Engineer: The target is a terpene synthase 10-like protein from Prosopis alba, possibly just one domain of it: MVENFIETVGMAFQPQFGYFRRVVSKVHGMITIIDDIYDVHGSLEELILFTEVVNRWDINAMDELPDCMKISFLALNNFVNEVAFDFPKENGRNIIPHIKKVWADLCKSYLVEARWCKLP

The starting design is a 65-residue minibinder: DDELFEVKAGILLAARYGHLDPREVFEMVAEFVERNPDEDRFLELITLAIRIFAEFRRIRRRQRR

Structure prediction before any mutation:
């Protein structure tokens, strides 16, 4: 137990490789949650609203979402801001709109699948 | 572009034949990203990770059905 904790903390102190691994881990976690939302948690109406909130990145509209979707959108927003703040050196490219678009496109593809599963 | 395509194809193919679990997929993506720590490629690498993880879960979900 202590041995496992020390190994985990040791990985966190490796600057370049530790950082990218943590970002990948956060992406994996968010994908897991969002996949579950579209698979088992939302009604089609709720999924449509969530997809619109993500597509527009409309923070003011998230209060209309069910709690699990609101929490998920906040996690996406925190992720995008964290990565953009940590990587100010990516010259000539504002990464925020690009990452937001990737997440929005993903949610749209999940909505298409959800619509097909719910057709009579 | 070709390297990213080959990595994605390899992971998705292995997932379809049931040889990888979610932990192995995570490790393959993390290792690839760590091996290529170029700031200019960061957006490409994160976009790739998002797409691979999403597609892997989509494949596994369809296999359950």
């Amino acid at each position: 137990m202590v041995e496992n904790f020390i190994e985990t903390v040791g990985m966190a102190f490796q600057p370049q490789f530790g950082y990218f691994r943590r970002v990948v881990s956060k992406v994996h976690g968010m994908i897991t949650i969002i996949d579950d939302i579209y698979d088992v948690h939302g009604s089609l109406e709720e999924l449509i609203l969530f997809t619109e909130v993500v597509n527009r990145w409309d923070i003011n509209a998230m209060d209309e979402l069910p709690d699990c979707m609101k929490i998920s959108f906040l996690a996406l927003n925190n992720f995008v801001n964290e990565v953009a703040f940590d990587f100010p050196k990516e010259n000539g490219r504002n990464i925020i709109p690009h990452i937001k678009k990737v997440w929005a496109d993903l949610c749209k593809s999940y909505l298409v699948e959800a619509r097909w599963c719910k057709l009579p | 572009d070709d390297e990213l395509f080959e990595v994605k194809a390899g992971i998705l193919l292995a997932a379809r034949y049931g040889h990888l679990d979610p932990r192995e997929v995570f490790e393959m993506v993390a290792e690839f990203v760590e091996r290529n720590p170029d700031e200019d490629r960061f957006l490409e690498l994160i976009t790739l990770a998002i797409r691979i993880f999403a597609e892997f879960r989509r494949i596994r979900r369809r296999q359950r059905r």

How does it sit?

Analyst: All structures and binding effects here are computational predictions, with no experimental measurements behind them. The binder uses its second and third helices. On helix 2, Phe26, Ala30 and Val33 lie against the target's stretch from Phe20 to His28. On helix 3, Phe42, Ile46, Ile50 and Phe53 cover a largely hydrophobic target surface that includes Val23, Val27, Ile31, Phe87 and Trp103. Arginines toward the binder's C-terminus pair with the target's Asp35, Asp36, Asp39 and Glu113.

Engineer: Binder Pro37, in the loop between those helices, rests on target Phe20. Does the P37G mutant bind more tightly or more loosely?

Analyst: More tightly, by prediction, so it becomes the baseline. Gly37 only grazes target Phe20, and binder Glu34 loses its salt bridge to target Arg21. The contacts don't explain the gain, though a more flexible loop may let the helices settle better.

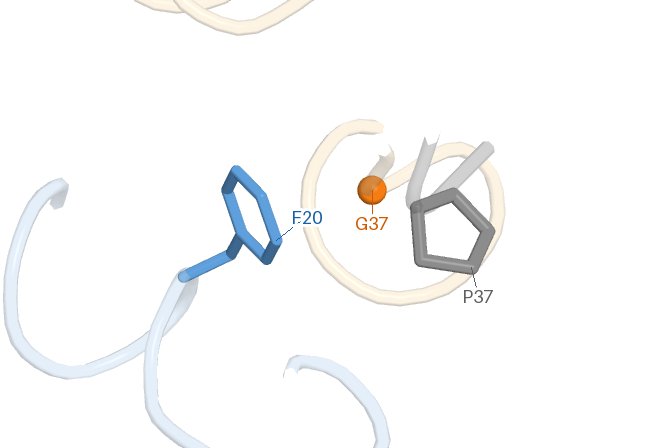
P37G beside target Phe20, with the old side chain gray, the new one orange and target residues blue. Only one of the repeated predictions is pictured each time, with dashes for its possible hydrogen bonds; some don't hold up in repeat predictions, and the text doesn't count them.

Engineer: Binder Glu34 on helix 2 hydrogen-bonds to the backbone of target Arg21, while Asp40 in the binder's loop has no steady contact. Does E34G+D40S improve binding?

Analyst: No, predicted binding is far worse, and no reliable pose emerges. Glycine may cost both the hydrogen bond and some helix stability, but the two mutations aren't separated here. The baseline stays.

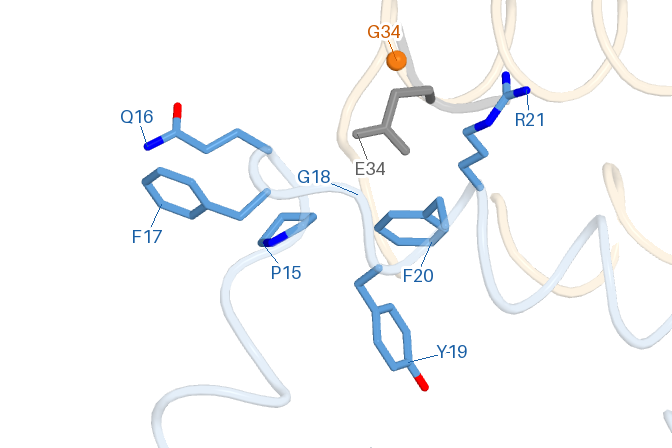
E34G laid onto the baseline's pose, near target residues Pro15 through Arg21.

Engineer: On binder helix 2, Phe26 touches target Val24, Ser25 and His28, and Glu31 has no steady partner. On helix 3, Leu43 touches target His98 and Ile99, and Arg61 pairs with target Asp35 and Glu113. What does F26H+E31D+L43T+R61K do to the strength of the complex?

Analyst: It strengthens the modelled complex, and all four join the baseline. His26 keeps the packing and adds hydrogen bonds to target Ser25 and His28. Asp31 forms a salt bridge with target Arg21, Thr43 hydrogen-bonds to target Glu90, and Lys61 pairs with target Asp35 and Asp39. The added polar contacts probably help, though no single mutation can take the credit.

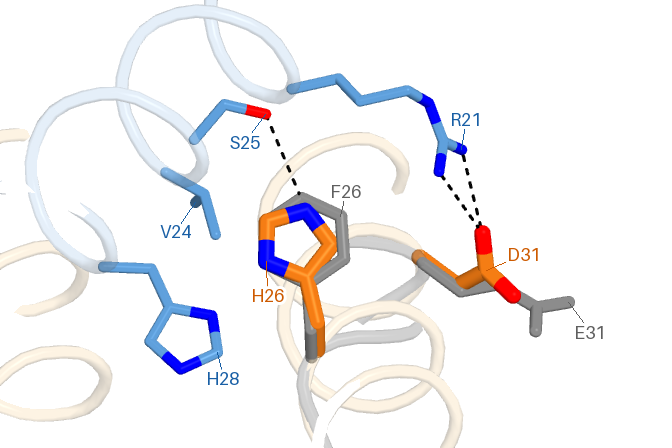
F26H and E31D with target Arg21, Val24, Ser25 and His28.

Engineer: Binder His26 and Asp31 hold those contacts. In the binder's loop, Asp38 brushes target Phe20, and Asp40 hydrogen-bonds to target Asn91. How does H26W+D31Y+D38V+D40H change binding?

Analyst: It severely erodes predicted binding, leaving no dependable pose, and is dropped. Bulky rings plausibly disrupt the polar contacts at positions 26 and 31, but the loop mutations could also contribute.

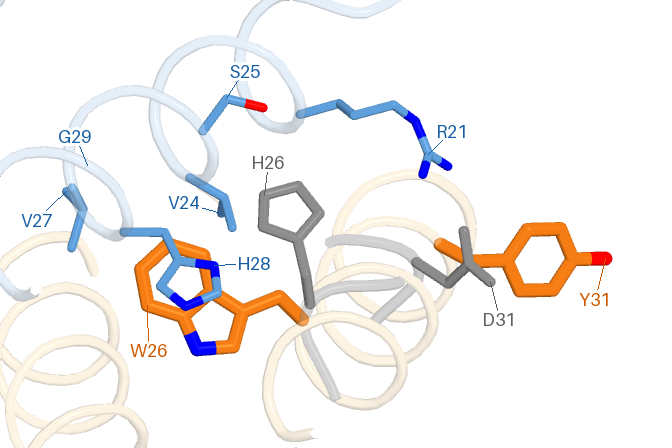
H26W and D31Y laid onto the baseline's pose, near target Arg21, Val24, Ser25 and His28.

Engineer: Binder Ala30 sits against target Arg21 and Val24. Binder Phe42 nestles among target Phe20, Val23, Val83, Phe87, Ile95 and Ile99. After A30P+F42R, does binding go down?

Analyst: Yes, it is predicted to fall steeply, with no convincing placement, so the baseline holds. Proline could distort helix 2, and arginine would bring charge into a hydrophobic pocket. Either might be enough.

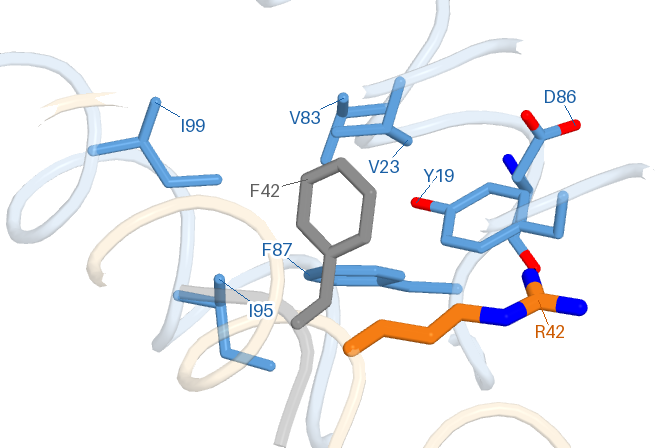
F42R among target Val23, Val83, Phe87, Ile95 and Ile99.

Engineer: In that same pocket, does F42V alone make the binder stick better?

Analyst: No, computed binding stays roughly where it was, and Phe42 is kept. Val42 packs against only target Phe20 and Phe87, while retaining the backbone hydrogen bond to target Glu90. Binder Ile46 picks up target Phe79 and Val83, which may compensate for the smaller side chain.

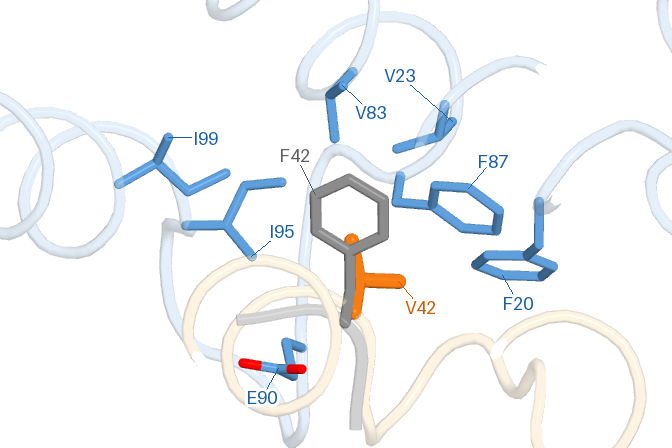
F42V with target Phe20, Val83, Phe87 and Glu90.

Engineer: Binder Pro22 on helix 2 just reaches target His28, and binder Asp40 both packs against and hydrogen-bonds to target Asn91. Is the P22E+D40S mutant tighter or looser?

Analyst: Tighter in the prediction, making it the new baseline. Glu22 lies against target His28 and hydrogen-bonds to it, while Ser40 keeps a backbone hydrogen bond to target Asn91. The extra hold on the histidine is a likely reason, although neither mutation is isolated.

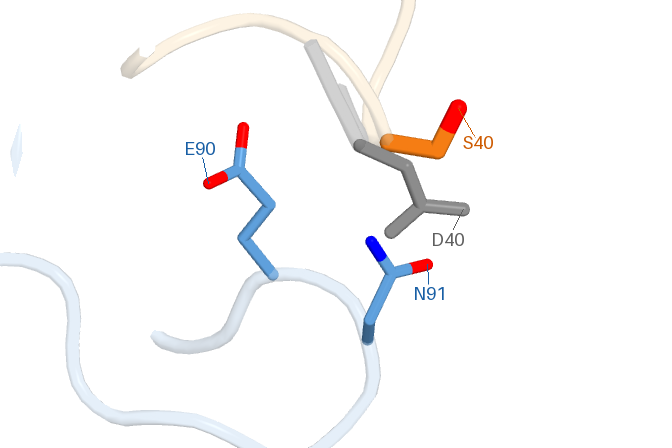
D40S beside target Glu90 and Asn91.

Engineer: Binder Glu34 now hydrogen-bonds to the backbone of target Gly18, Phe20 and Arg21. Thr47 on binder helix 3 touches target Val102. Does E34G+T47A improve binding?

Analyst: No, it makes predicted binding much worse, with no trustworthy pose, and neither is kept. Trimming contacts on both helices at once may be more than the interface tolerates.

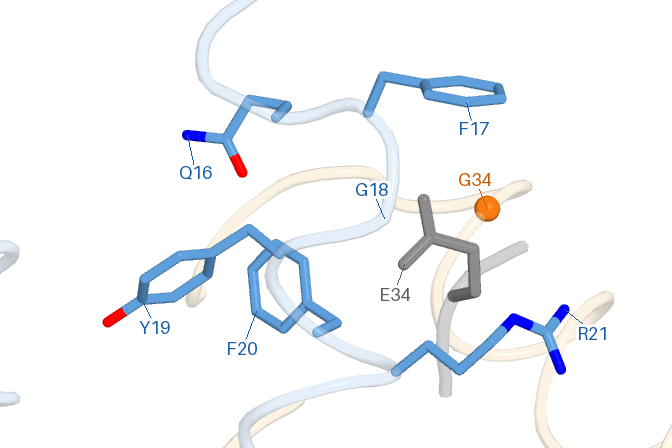
E34G laid onto the baseline's pose, beside target residues Gln16 through Arg21.

Engineer: Binder Glu27 on helix 2 pairs with target Arg21, and loop residue Glu39 touches target Phe87. On helix 3, Ile50 meets target Val27, Val102 and Trp103, and Arg58 bonds to target Ser109 and Glu113. What does E27W+E39F+I50M+R58A do to the complex?

Analyst: Nothing notable to its predicted strength, so the baseline stands. Phe39 adds target Tyr19 and Phe20, and Met50 adds target Ile31 and Leu106. However, Trp27 only skims target Met11, and Ala58 has no steady contact. The extra packing may offset the lost salt bridges.

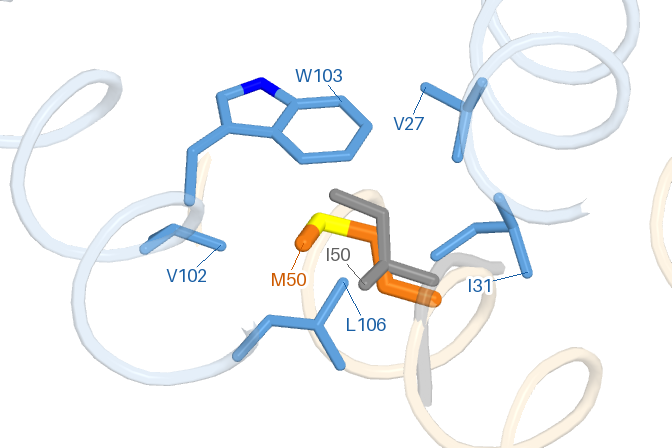
I50M among target Val27, Ile31, Val102, Trp103 and Leu106.

Engineer: Binder Glu22 holds target His28, while binder Ala30 and Val33 together cover target Phe20, Arg21 and Val24. Binder Phe53 spans target Val24, Val27, His28 and Ile31. How does E22S+A30I+V33I+F53I change binding?

Analyst: It erodes computed binding badly and is set aside. Ile53 loses both target valines, Ile33 loses target Val24, and Ser22 hardly reaches target His28. Binder His26 also lets go of that histidine, and binder Asp31 loses its salt bridge. The damage probably reflects several losses around one target helix.

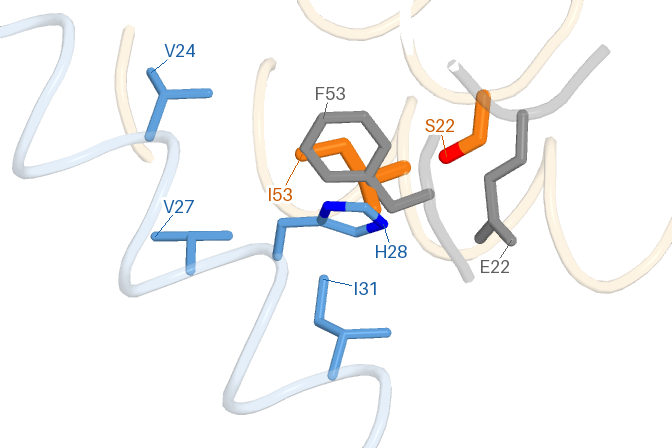
F53I and E22S with target Val24, Val27, His28 and Ile31.

Engineer: Binder Glu34 still has its hydrogen bonds to the target backbone. With E34G alone, does binding go down?

Analyst: No, it is predicted to stay level, and Glu34 remains. Gly34 makes only glancing contact with target Gln16, Phe17, Phe20 and Arg21, so those bonds seem dispensable here. That implicates T47A in the E34G+T47A loss, either alone or together with the glycine. This mutant also carries Ser40, so the earlier E34G+D40S loss apparently depends on the rest of the sequence.

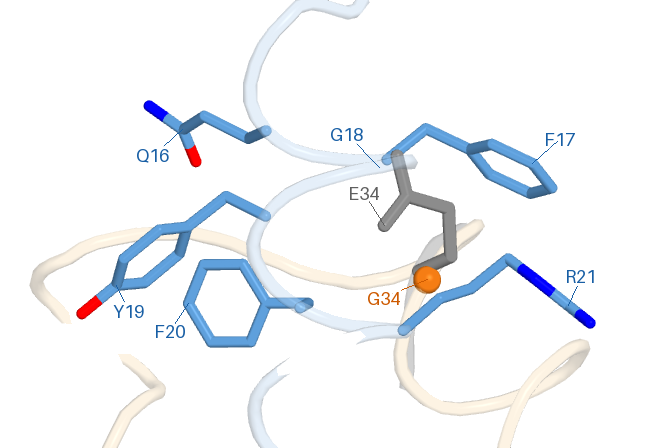
E34G near target Gln16, Phe17, Gly18, Phe20 and Arg21.

Engineer: Binder Val33 rests on target Phe20 and Val24, and binder Phe53 covers the target patch from Val24 to Ile31. Does V33M+F53I make it stick better?

Analyst: No, expected binding is worse, and the baseline is unchanged. Met33 keeps both partners, but Ile53 again loses target Val24 and Val27. The likelier cause is that isoleucine lacks the ring's reach, though methionine may contribute.

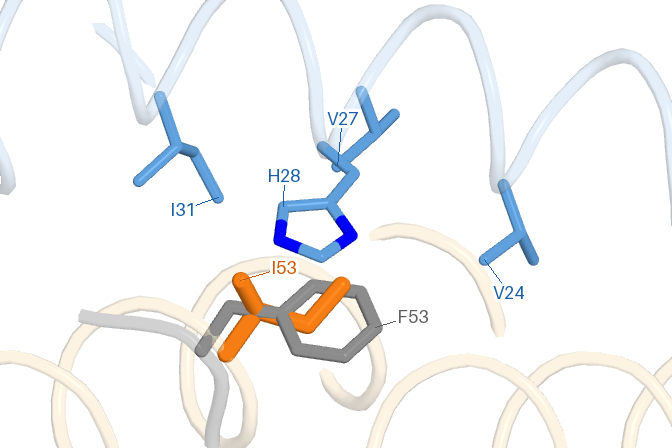
F53I facing target Val24, Val27, His28 and Ile31.

Engineer: Binder Ala30 lies against target Arg21 and Val24, and binder Asp38 grazes target Phe20 and Phe87. On helix 3, Ile46 touches target Val23, and Arg57 bonds to target Thr32 and Asp35. Is A30Q+D38V+I46K+R57K tighter or looser?

Analyst: Far looser by prediction, with no credible pose, so it isn't kept. Lys46 would put a charge against hydrophobic surface, and Gln30 may crowd a close approach, but the individual effects are unresolved.

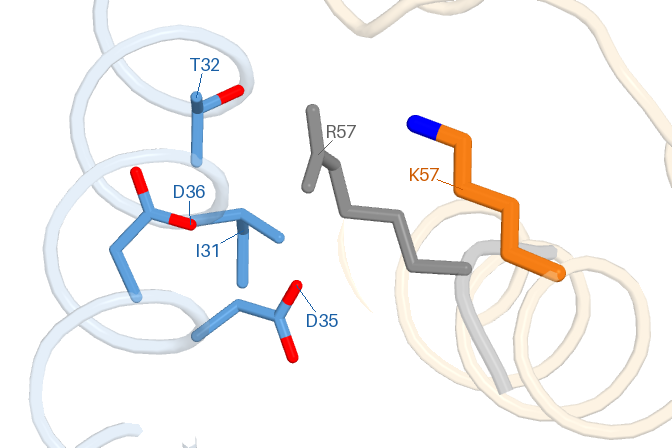
R57K laid onto the baseline's pose, near target Ile31, Thr32, Asp35 and Asp36.

Engineer: Leu45 on binder helix 3 has no lasting contact with the target. Does L45M improve binding?

Analyst: No, it is predicted to be roughly neutral, and Leu45 stays. Met45 finds no steady partner either, which probably explains why this conservative swap matters little.

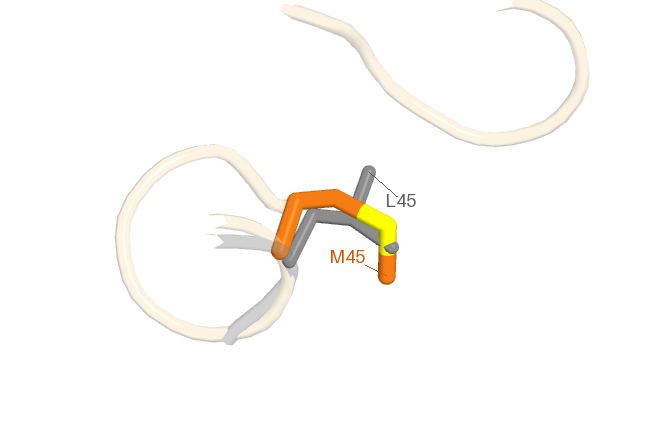
L45M, with no target residue close enough to be drawn.

Engineer: On binder helix 2, His26 hydrogen-bonds to target Ser25 and His28, Ala30 rests on target Arg21 and Val24, and Glu34 holds the target backbone. On helix 3, Phe53 covers target Val24, Val27, His28 and Ile31. What does H26N+A30S+E34D+F53L do to the strength of the complex?

Analyst: It greatly weakens the predicted complex, and no reliable pose remains, so the baseline is kept. Asparagine, aspartate and leucine are all smaller than the residues they replace and may fall short of their partners, while serine adds polarity beside target Val24. Their shares of the loss can't be separated.

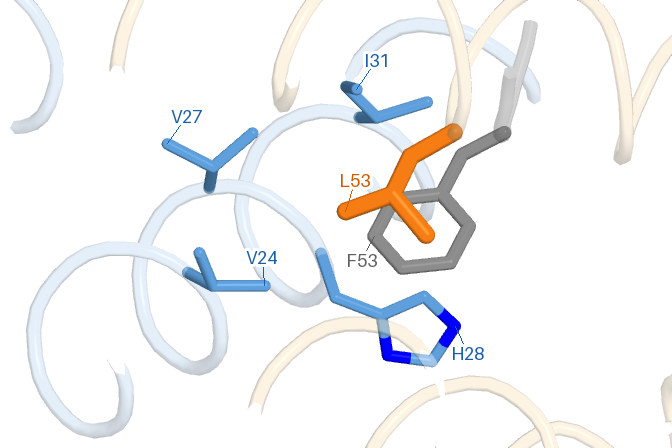
F53L with target Val24, Val27, His28 and Ile31.

Engineer: Binder Ile50 sits against target Val27, Val102 and Trp103. How does I50V change binding?

Analyst: It leaves predicted binding about as it is, so Ile50 is retained. Val50 gives up target Val27, keeps the other two, and touches target Ile31 and Leu106. This patch seems to accept hydrophobic side chains of different sizes.

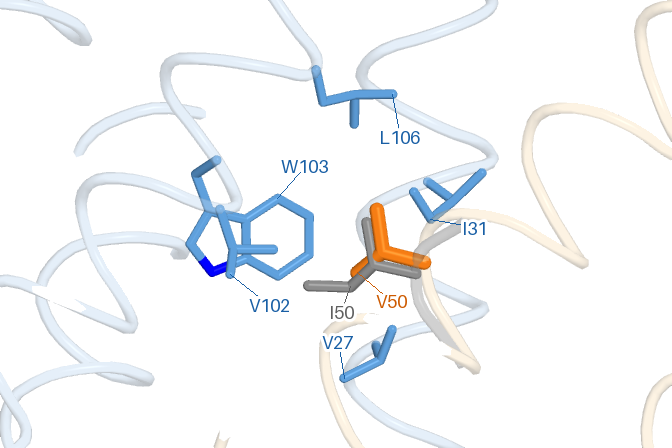
I50V among target Val27, Ile31, Val102, Trp103 and Leu106.

Engineer: Which design comes out best overall?

Analyst: The baseline carrying P22E+F26H+E31D+P37G+D40S+L43T+R61K. It is predicted to bind far better than the starting design, and its interface is modelled with confidence. Its sequence is: DDELFEVKAGILLAARYGHLDEREVHEMVADFVERNGDESRFTELITLAIRIFAEFRRIRKRQRR

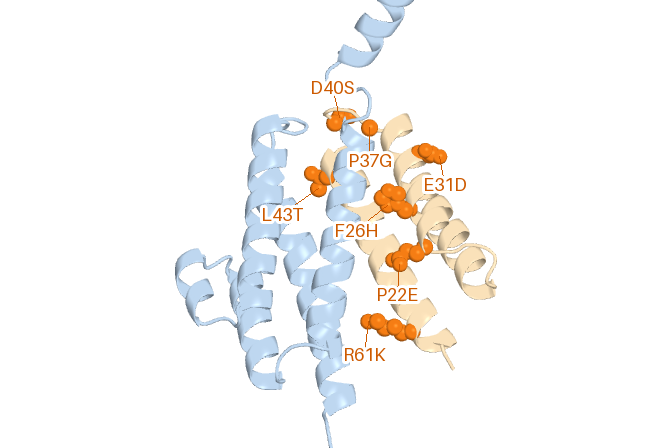
The whole final complex, with the target pale blue, the binder pale orange and the side chains that differ from the start as orange spheres.

Engineer: What does this target want from a binder?

Analyst: The predictions favor a hydrophobic stripe on binder helix 3, at positions 42, 46, 50 and 53. Valine is tolerated at either 42 or 50, but position 53 appears to prefer phenylalanine, since every mutant replacing it fares worse, always alongside other mutations. The same caveat applies to keeping a small alanine at 30 and threonine at 47.

Around that stripe, they favor matched polar side chains: binder Glu22 and His26 for target His28, binder Asp31 for target Arg21, binder Thr43 for target Glu90, and positive charges at binder positions 57 and 61 for the acidic patch around target Asp35 and Asp39. Glycine at binder loop position 37 is the only gain shown by a mutation on its own.

They argue against charge at binder positions 42 and 46, proline in the middle of helix 2, bulky rings at 26 and 31, and shortening several contacting side chains on both helices at once, though each of those warnings comes from combined mutations.